# Editing a helical minibinder against an archaeal SUI1 homolog

The binder covered a lysine-rich surface of an archaeal homolog of the protein translation factor SUI1, running from the end of a helix, across a short glycine-containing stretch, to several strands and a loop bearing a phenylalanine. No experiments were done, and all structures and effects on binding came from computation.

Target sequence: MGEICSTCGLPKEICACQAIEKETVAKIKVYITKKQFNKFVTIVEGLQGDELKRTFKELKHSLACGGSSKNGVIILQGSHRDKVAEYLTKLGYPKEVIQLA

Starting sequence of the 83-residue binder: SNNMVKKLIKEIVRMFDEAFFLIKEIFKKNPDDDEVDKIDEELWALLEEFEQMEEPSEEDLEEIKERLEKILEKLKKKKAKLN

This is the structural model for those sequences.
Amino acid sequence: MGEICSTCGLPKEICACQAIEKETVAKIKVYITKKQFNKFVTIVEGLQGDELKRTFKELKHSLACGGSSKNGVIILQGSHRDKVAEYLTKLGYPKEVIQLA
Amino acid sequence: SNNMVKKLIKEIVRMFDEAFFLIKEIFKKNPDDDEVDKIDEELWALLEEFEQMEEPSEEDLEEIKERLEKILEKLKKKKAKLN
């Protein structure tokens, strides 16, 4: 068994790399970006299909904001990263699959 | 040179800000309004078109403004009905 992650090259400390890999399985990325003509938007990536549509509608409802959902990406008007992460955990997503960038 | 494009861009940005504000106010009182959800979808599609423009002409900006005015009228009507 390679004790070595191809990225770090160290034994045993790479066990943390395996834990990171498990936490990124089916991950949901949440981050804020600044649009040219709006101050900020919150981006949520990693959802698909009906779950994307349902989560988008519930996020808009909970945050009382507008947004868009296309191609696995939710865009919410405003700076809501921490509130979105909190709401996702309320929906049942463990914190380990929620990546805040 | 010509500052009309710059003036139109500023006006359009202000109109988008107003539209986003109206959406927020409407959803605070009625979060499950499907008609407003459709208007919101139109608004974000228009924003995407506007943001993808590189060196827009006055005519391009006037078209954006006209479409945004129609969206604002719909939102103002919906807000007026919240009482």

Binder helix 1 began with Ile9 and Val13 against target Phe37, Phe20 against Gln77, and Phe27 over Lys60, Ala64 and Cys65. On helix 2, Trp44 lay across target Gly66 to Ser68, Ile75 and Gln77, flanked by acidic residues paired with lysines. Each step edited the parent sequence, meaning the best design up to that point, and was compared with it. All edits are in the binder.

## Target Lys60 and the Phe37 loop

Step 1, D40E, was predicted to destabilize the complex severely. On helix 2, Asp40 had formed a salt bridge with target Lys60, rested against Gly66 and hydrogen-bonded to the Gly67 backbone. The glutamate variant could not be placed reliably on the target. Since the charge was preserved, the extra methylene probably carried the carboxylate out of a closely fitted site.

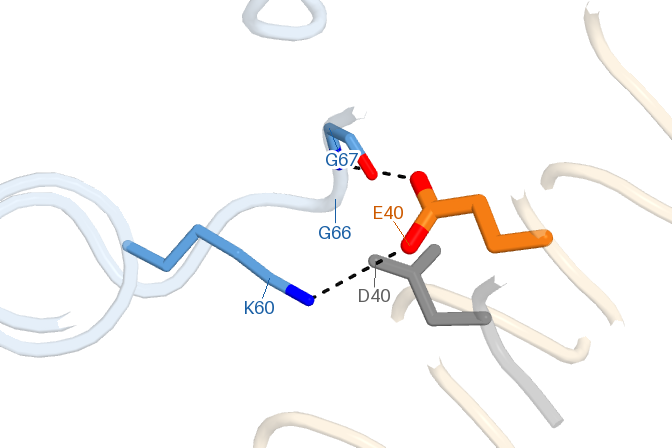
D40E near target Lys60, Gly66 and Gly67, with the old side chain gray, the new one orange and target residues blue. Each close-up shows one of several predicted models, with close polar atoms joined by dashes; the discussion ignores those that don't recur across predictions.

In step 2, V13F/D17Y on helix 1 was computed to be unfavorable. Phe13 touched target Phe37 as valine had, and Tyr17 leaned on Lys39, where aspartate had lacked a lasting partner. Binder Phe16 and Leu47 also reached Phe37. These added contacts did not explain the decline, and neither edit could be blamed individually.

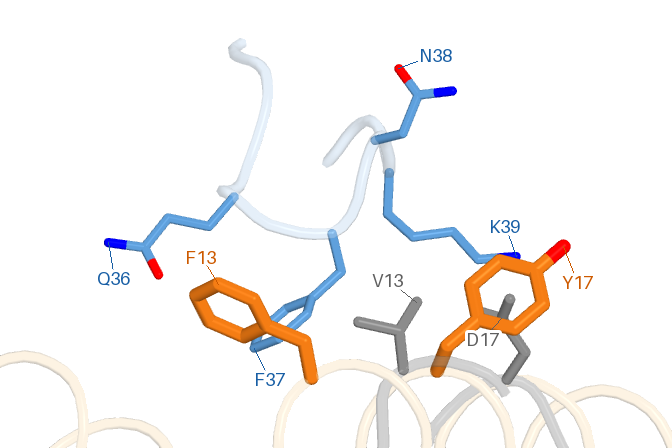
V13F/D17Y beside target Gln36, Phe37, Asn38 and Lys39.

Step 3 introduced D37W, and predicted binding was greatly reduced. Asp37 on helix 2 had also paired with target Lys60, and with tryptophan there, no dependable binding arrangement emerged. Losing the charge, adding a bulky ring, or both may have disrupted this region.

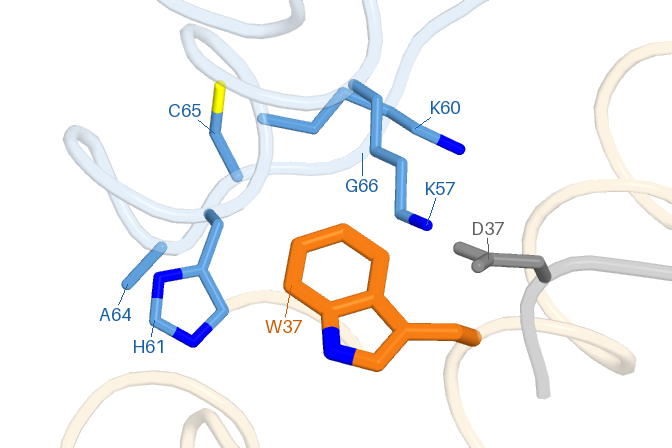
D37W with target Lys57, Lys60, His61, Ala64, Cys65 and Gly66.

## The target stretch from Lys35 to Lys39

L47F, in step 4, was predicted to stabilize the complex. Leu47 on helix 2 had only grazed target Lys35, whereas phenylalanine lay against Lys35, Phe37 and Lys39. Binder Phe20 also reached Lys39, and Glu51 gained backbone hydrogen bonds with Gln36. The broad ring probably filled space between the target's phenylalanine and the hydrocarbon stems of its lysines. This variant became the parent sequence.

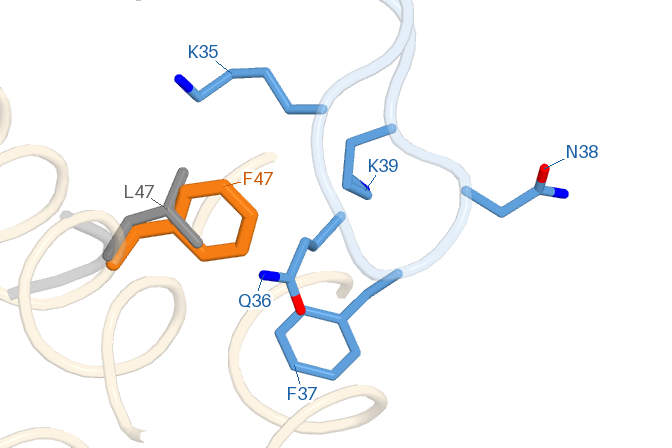
L47F alongside target Lys35, Gln36, Phe37, Asn38 and Lys39.

Step 5, E51V, gave what was expected to be a weaker binder. Glu51 on helix 2 had formed a salt bridge with target Lys35 and hydrogen bonds with Gln36. Valine kept a main-chain hydrogen bond and touched Phe37, but could not pair with the lysine, and binder Phe47 lost Phe37. Binder Glu48 switched from Lys70 to Lys35, apparently without making up for the missing carboxylate.

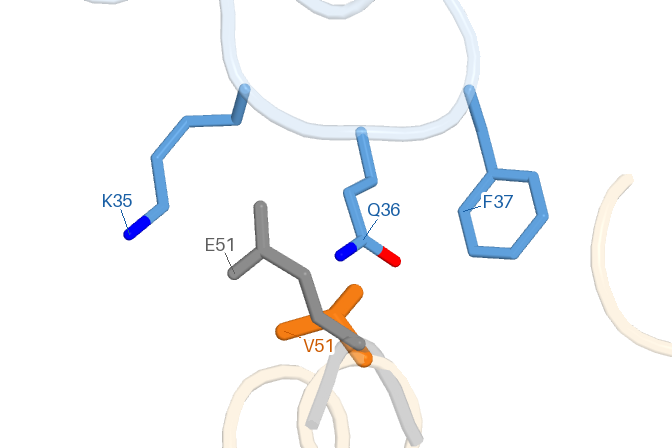
E51V next to target Lys35, Gln36 and Phe37.

For D17Q/F20W in step 6, predicted binding was reduced. In this parent sequence, Asp17 formed a salt bridge with target Lys39, while neutral glutamine found no regular partner. Trp20 touched Lys39 and Gln77 just as phenylalanine had. The lost ion pair was a plausible cause, though the larger ring could also have contributed.

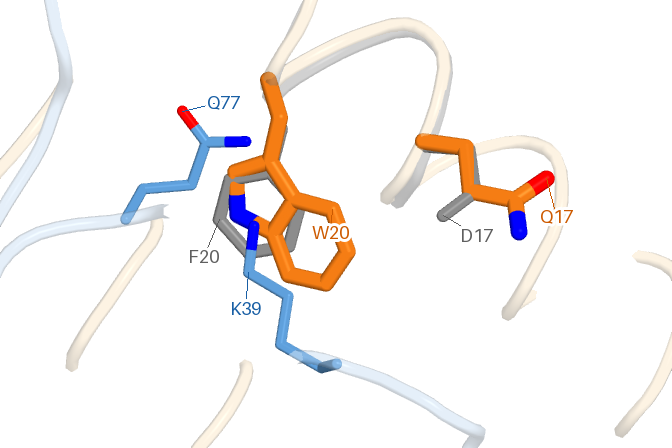
D17Q/F20W with target Lys39 and Gln77.

## Around target Cys65, Gly66 and Lys70

Step 7 combined I23R/E51D and was computed to be highly unfavorable. Ile23 on helix 1 had brushed target Gly66. Arginine hydrogen-bonded to the Cys65 backbone but brought positive charge close to Lys60, while binder Phe27 lost Lys60 and Cys65, and Asp40 lost its packing against Gly66. Asp51 kept the contacts of Glu51, so repulsion and crowding from arginine seemed the likelier cause, although the edits were not separated.

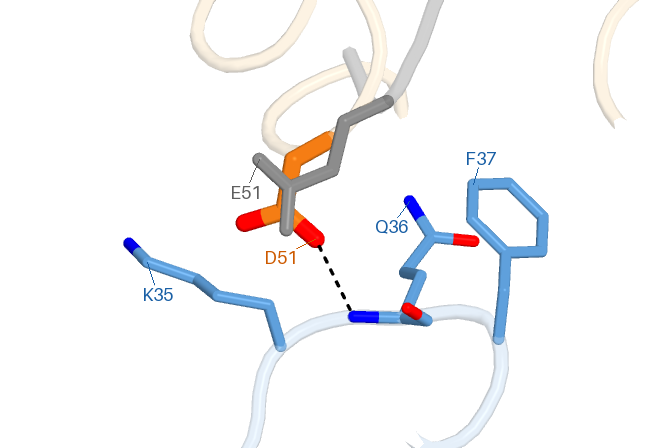
E51D, one edit of the pair, with target Lys35, Gln36 and Phe37.

E48V, in step 8, was predicted to be damaging. Glu48 on helix 2 had formed a salt bridge with target Lys70, and valine made no sustained contact. A short nonpolar side chain presumably had little to offer at this charged spot.

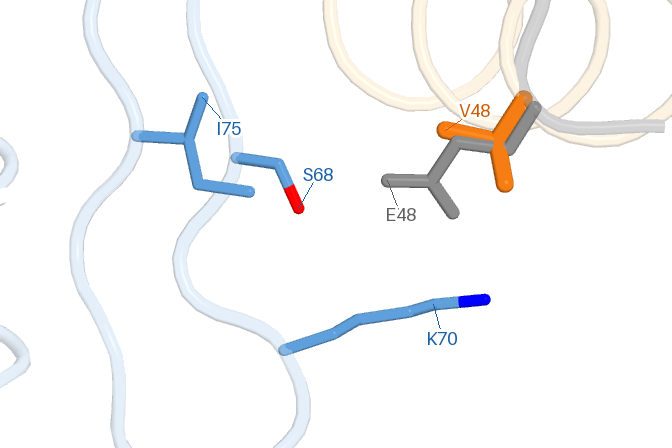
E48V near target Ser68, Lys70 and Ile75.

In step 9, I23H was predicted to destabilize the complex. Histidine only skimmed target Cys65 and Gly66, adding little to isoleucine's light touch, and binder Phe27 again lost Cys65. A polar ring may have supported the neighboring phenylalanine less well than an aliphatic side chain.

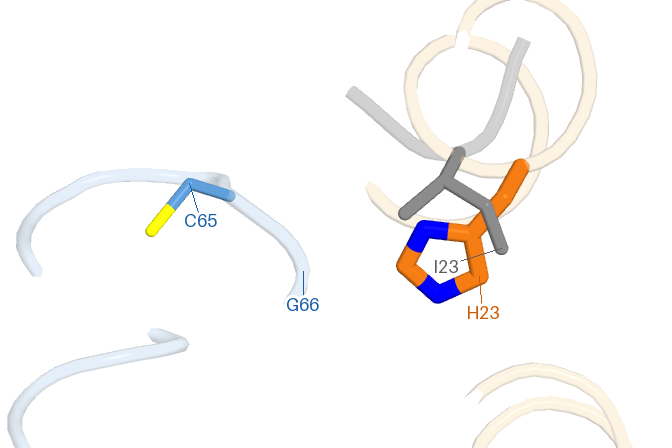
I23H beside target Cys65 and Gly66.

## The two ends of the interface, at target Phe37 and Cys65

Step 10, V13E/F50N, yielded what was expected to be a much stronger binder. Glu13 kept valine's contact with target Phe37 and added a backbone hydrogen bond with Lys39. On helix 2, Phe50 had rested against Phe37, whereas asparagine only grazed it and Gln36. Binder Ile12 and Phe16 now met Phe37, and Phe47 gained a backbone hydrogen bond with Gln36, although Glu51 lost one.

Removing a bulky ring may have let the target loop settle against helix 1, and added negative charge may have suited the nearby lysines. Neither edit was tried alone, so the gain belonged to the pair. Both joined L47F in the parent sequence.

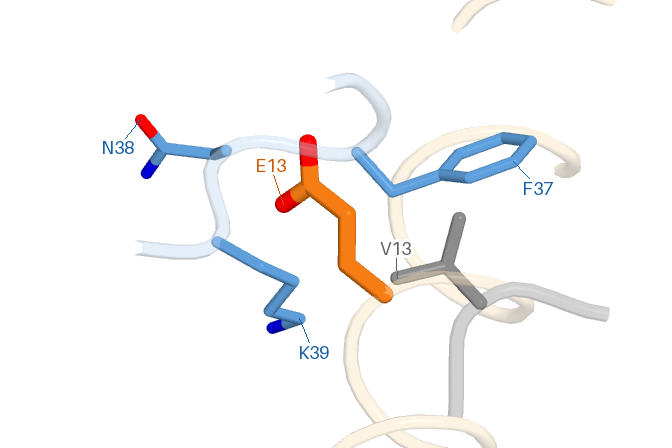
V13E, one edit of the pair, with target Phe37, Asn38 and Lys39.

With I23V/F27Y in step 11, predicted binding was essentially unchanged. Val23 still brushed target Gly66. Tyr27 retained phenylalanine's contacts with Ala64 and Cys65, and also touched and hydrogen-bonded to Lys60. Losses elsewhere, including binder Ile12 with Phe37 and Phe20 with Lys39, may have offset the gains. The parent sequence was kept.

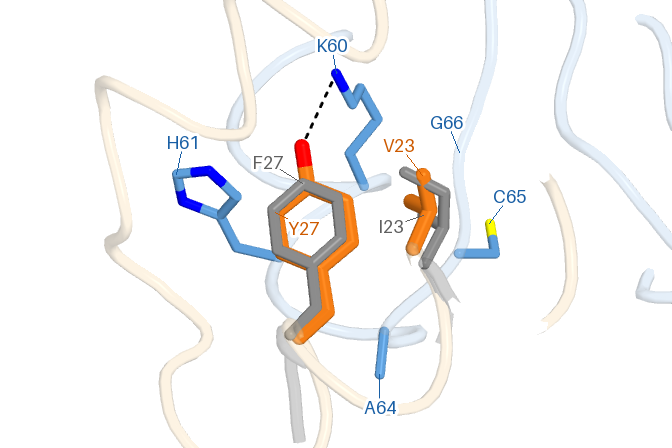
I23V/F27Y with target Lys60, His61, Ala64, Cys65 and Gly66.

Step 12, F16L/F47H, was computed to be unfavorable. Leu16 kept the contact with target Phe37 and reached Lys39. His47 touched Lys39 and hydrogen-bonded to the Gln36 backbone, but lacked phenylalanine's packing against Lys35, Gln36 and Phe37. Binder Glu51 also lost its salt bridge with Lys35. The smaller, more polar ring probably covered this patch less well.

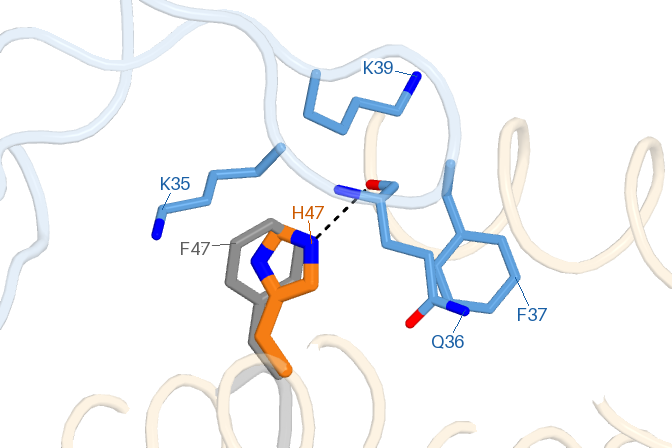
F47H, one edit of the pair, with target Lys35, Gln36, Phe37 and Lys39.

I23V alone, in step 13, was predicted to be tolerated, with no clear gain. Isoleucine had lightly touched target Cys65 and Gly66, and valine reached only Gly66. With nothing else shifting, a slightly smaller branched hydrophobic residue appeared sufficient. The parent sequence kept Ile23.

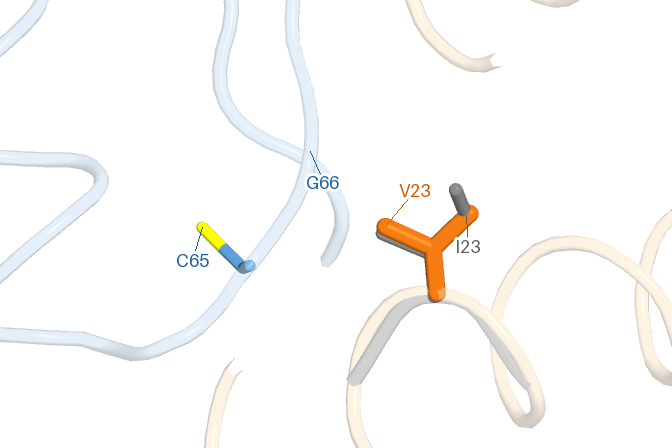
I23V beside target Cys65 and Gly66.

Step 14 isolated F47H, and predicted binding was sharply reduced. Histidine stayed against target Lys35 and Gln36 but gave up Phe37 and Lys39. Hydrogen bonds from binder Glu13 to Lys39 and Glu48 to Ser68 also disappeared. This supported the value of a large nonpolar ring here, and suggested that Leu16, by reaching Lys39, had softened the loss in step 12.

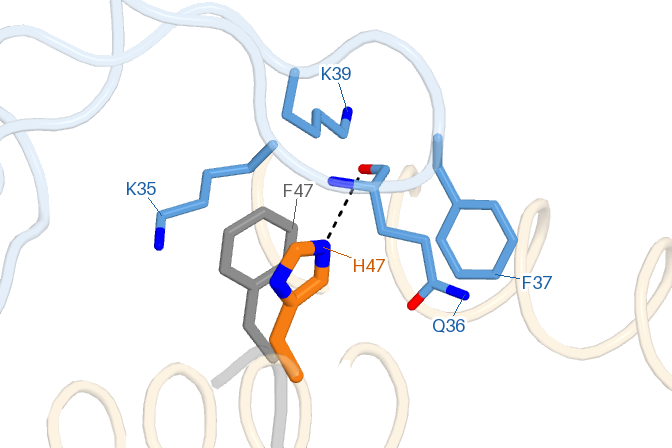
F47H alone with target Lys35, Gln36, Phe37 and Lys39.

In step 15, F27Y alone was computed to be about neutral and was not carried forward. Tyrosine again covered target Ala64 and Cys65 and added packing and a hydrogen bond with Lys60. That bond may have been worth little because water can satisfy the same groups.

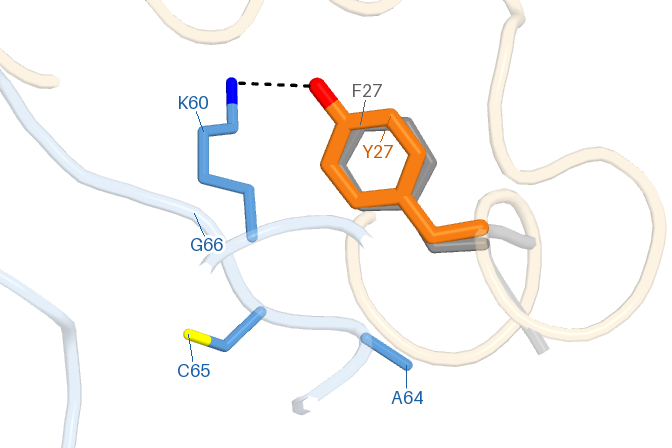
F27Y with target Lys60, Ala64, Cys65 and Gly66.

## The rim near target His61 and Cys65

V36G, in step 16, left predicted binding about the same. Neither valine nor glycine at this helix 2 position engaged the target consistently, which probably explained the indifference. Glycine generally weakens helices, but no cost was evident. The parent sequence retained valine.

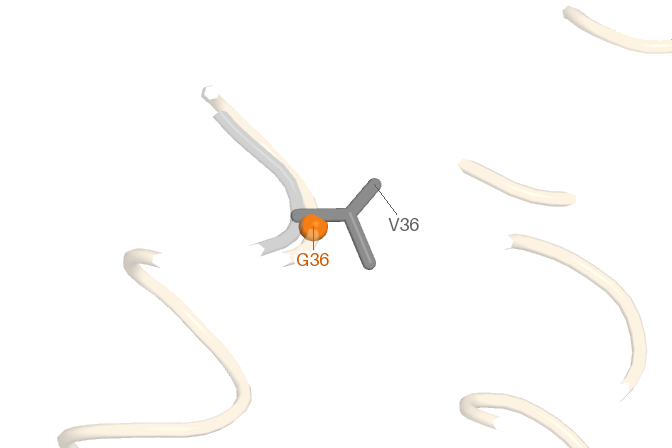
V36G, with no target residue close enough to be drawn.

Step 17, F27Y/D32K, was predicted to be tolerated without advantage and was not adopted. Tyr27 repeated its hydrogen bond with target Lys60. In the loop after helix 1, Lys32 lay against target His61, which aspartate had only grazed. Since F27Y alone had been neutral, the charge reversal at this edge seemed to matter little.

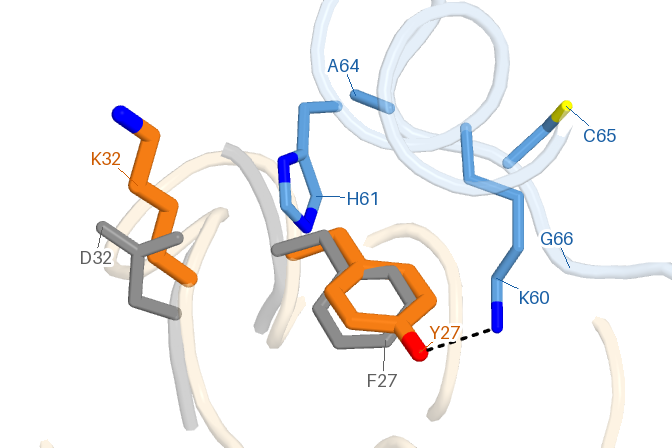
F27Y/D32K with target Lys60, His61, Ala64, Cys65 and Gly66.

I23S, in step 18, was predicted to be very damaging. Serine lost isoleucine's light contacts with target Cys65 and Gly66, while binder Phe27 lost Cys65 and Asp40 lost its packing against Gly66. Position 23 thus appeared to brace its neighbors, a role that valine could fill but serine, histidine and probably arginine could not.

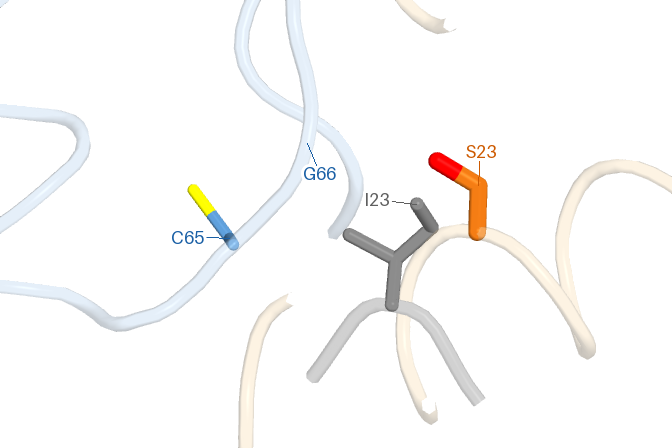
I23S beside target Cys65 and Gly66.

## What the predictions favor on this surface

The best design came from step 10 and carried V13E/L47F/F50N. It was expected to be a much stronger binder than the starting design, and its interface was modelled with confidence.

Final sequence: SNNMVKKLIKEIERMFDEAFFLIKEIFKKNPDDDEVDKIDEELWALFEENEQMEEPSEEDLEEIKERLEKILEKLKKKKAKLN

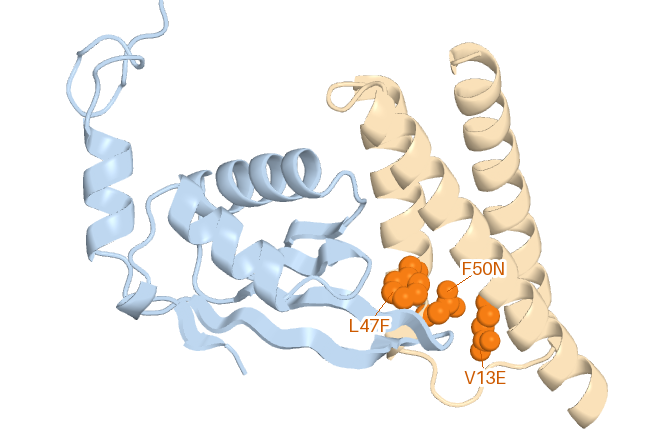
The final complex, with the target pale blue, the binder pale orange and side chains that differ from the start as orange spheres.

The predictions favored a hydrophobic core bordered by acids. Binder position 47 did best with phenylalanine, spanning target Lys35, Gln36, Phe37 and Lys39. Binder Ile12, Phe16 and Ile64 also gathered around Phe37, and Glu13 with Asn50 was favored as a pair. Trp44 covered the central strands but was never varied. Near target Cys65 and Gly66, position 23 suited isoleucine or valine, and position 27 accepted phenylalanine or tyrosine.

The target's lysines were best met by carboxylates: Asp37 and Asp40 for Lys60, Glu48 for Lys70, Glu51 for Lys35 and, less certainly, Asp17 for Lys39. The predictions argued against replacing these acids with hydrophobic residues, lengthening Asp40, putting histidine at 47, or placing polar or positive side chains at 23. Extra contacts alone did not ensure better predicted binding, and even a lightly touching residue could matter, apparently by holding its neighbors in place.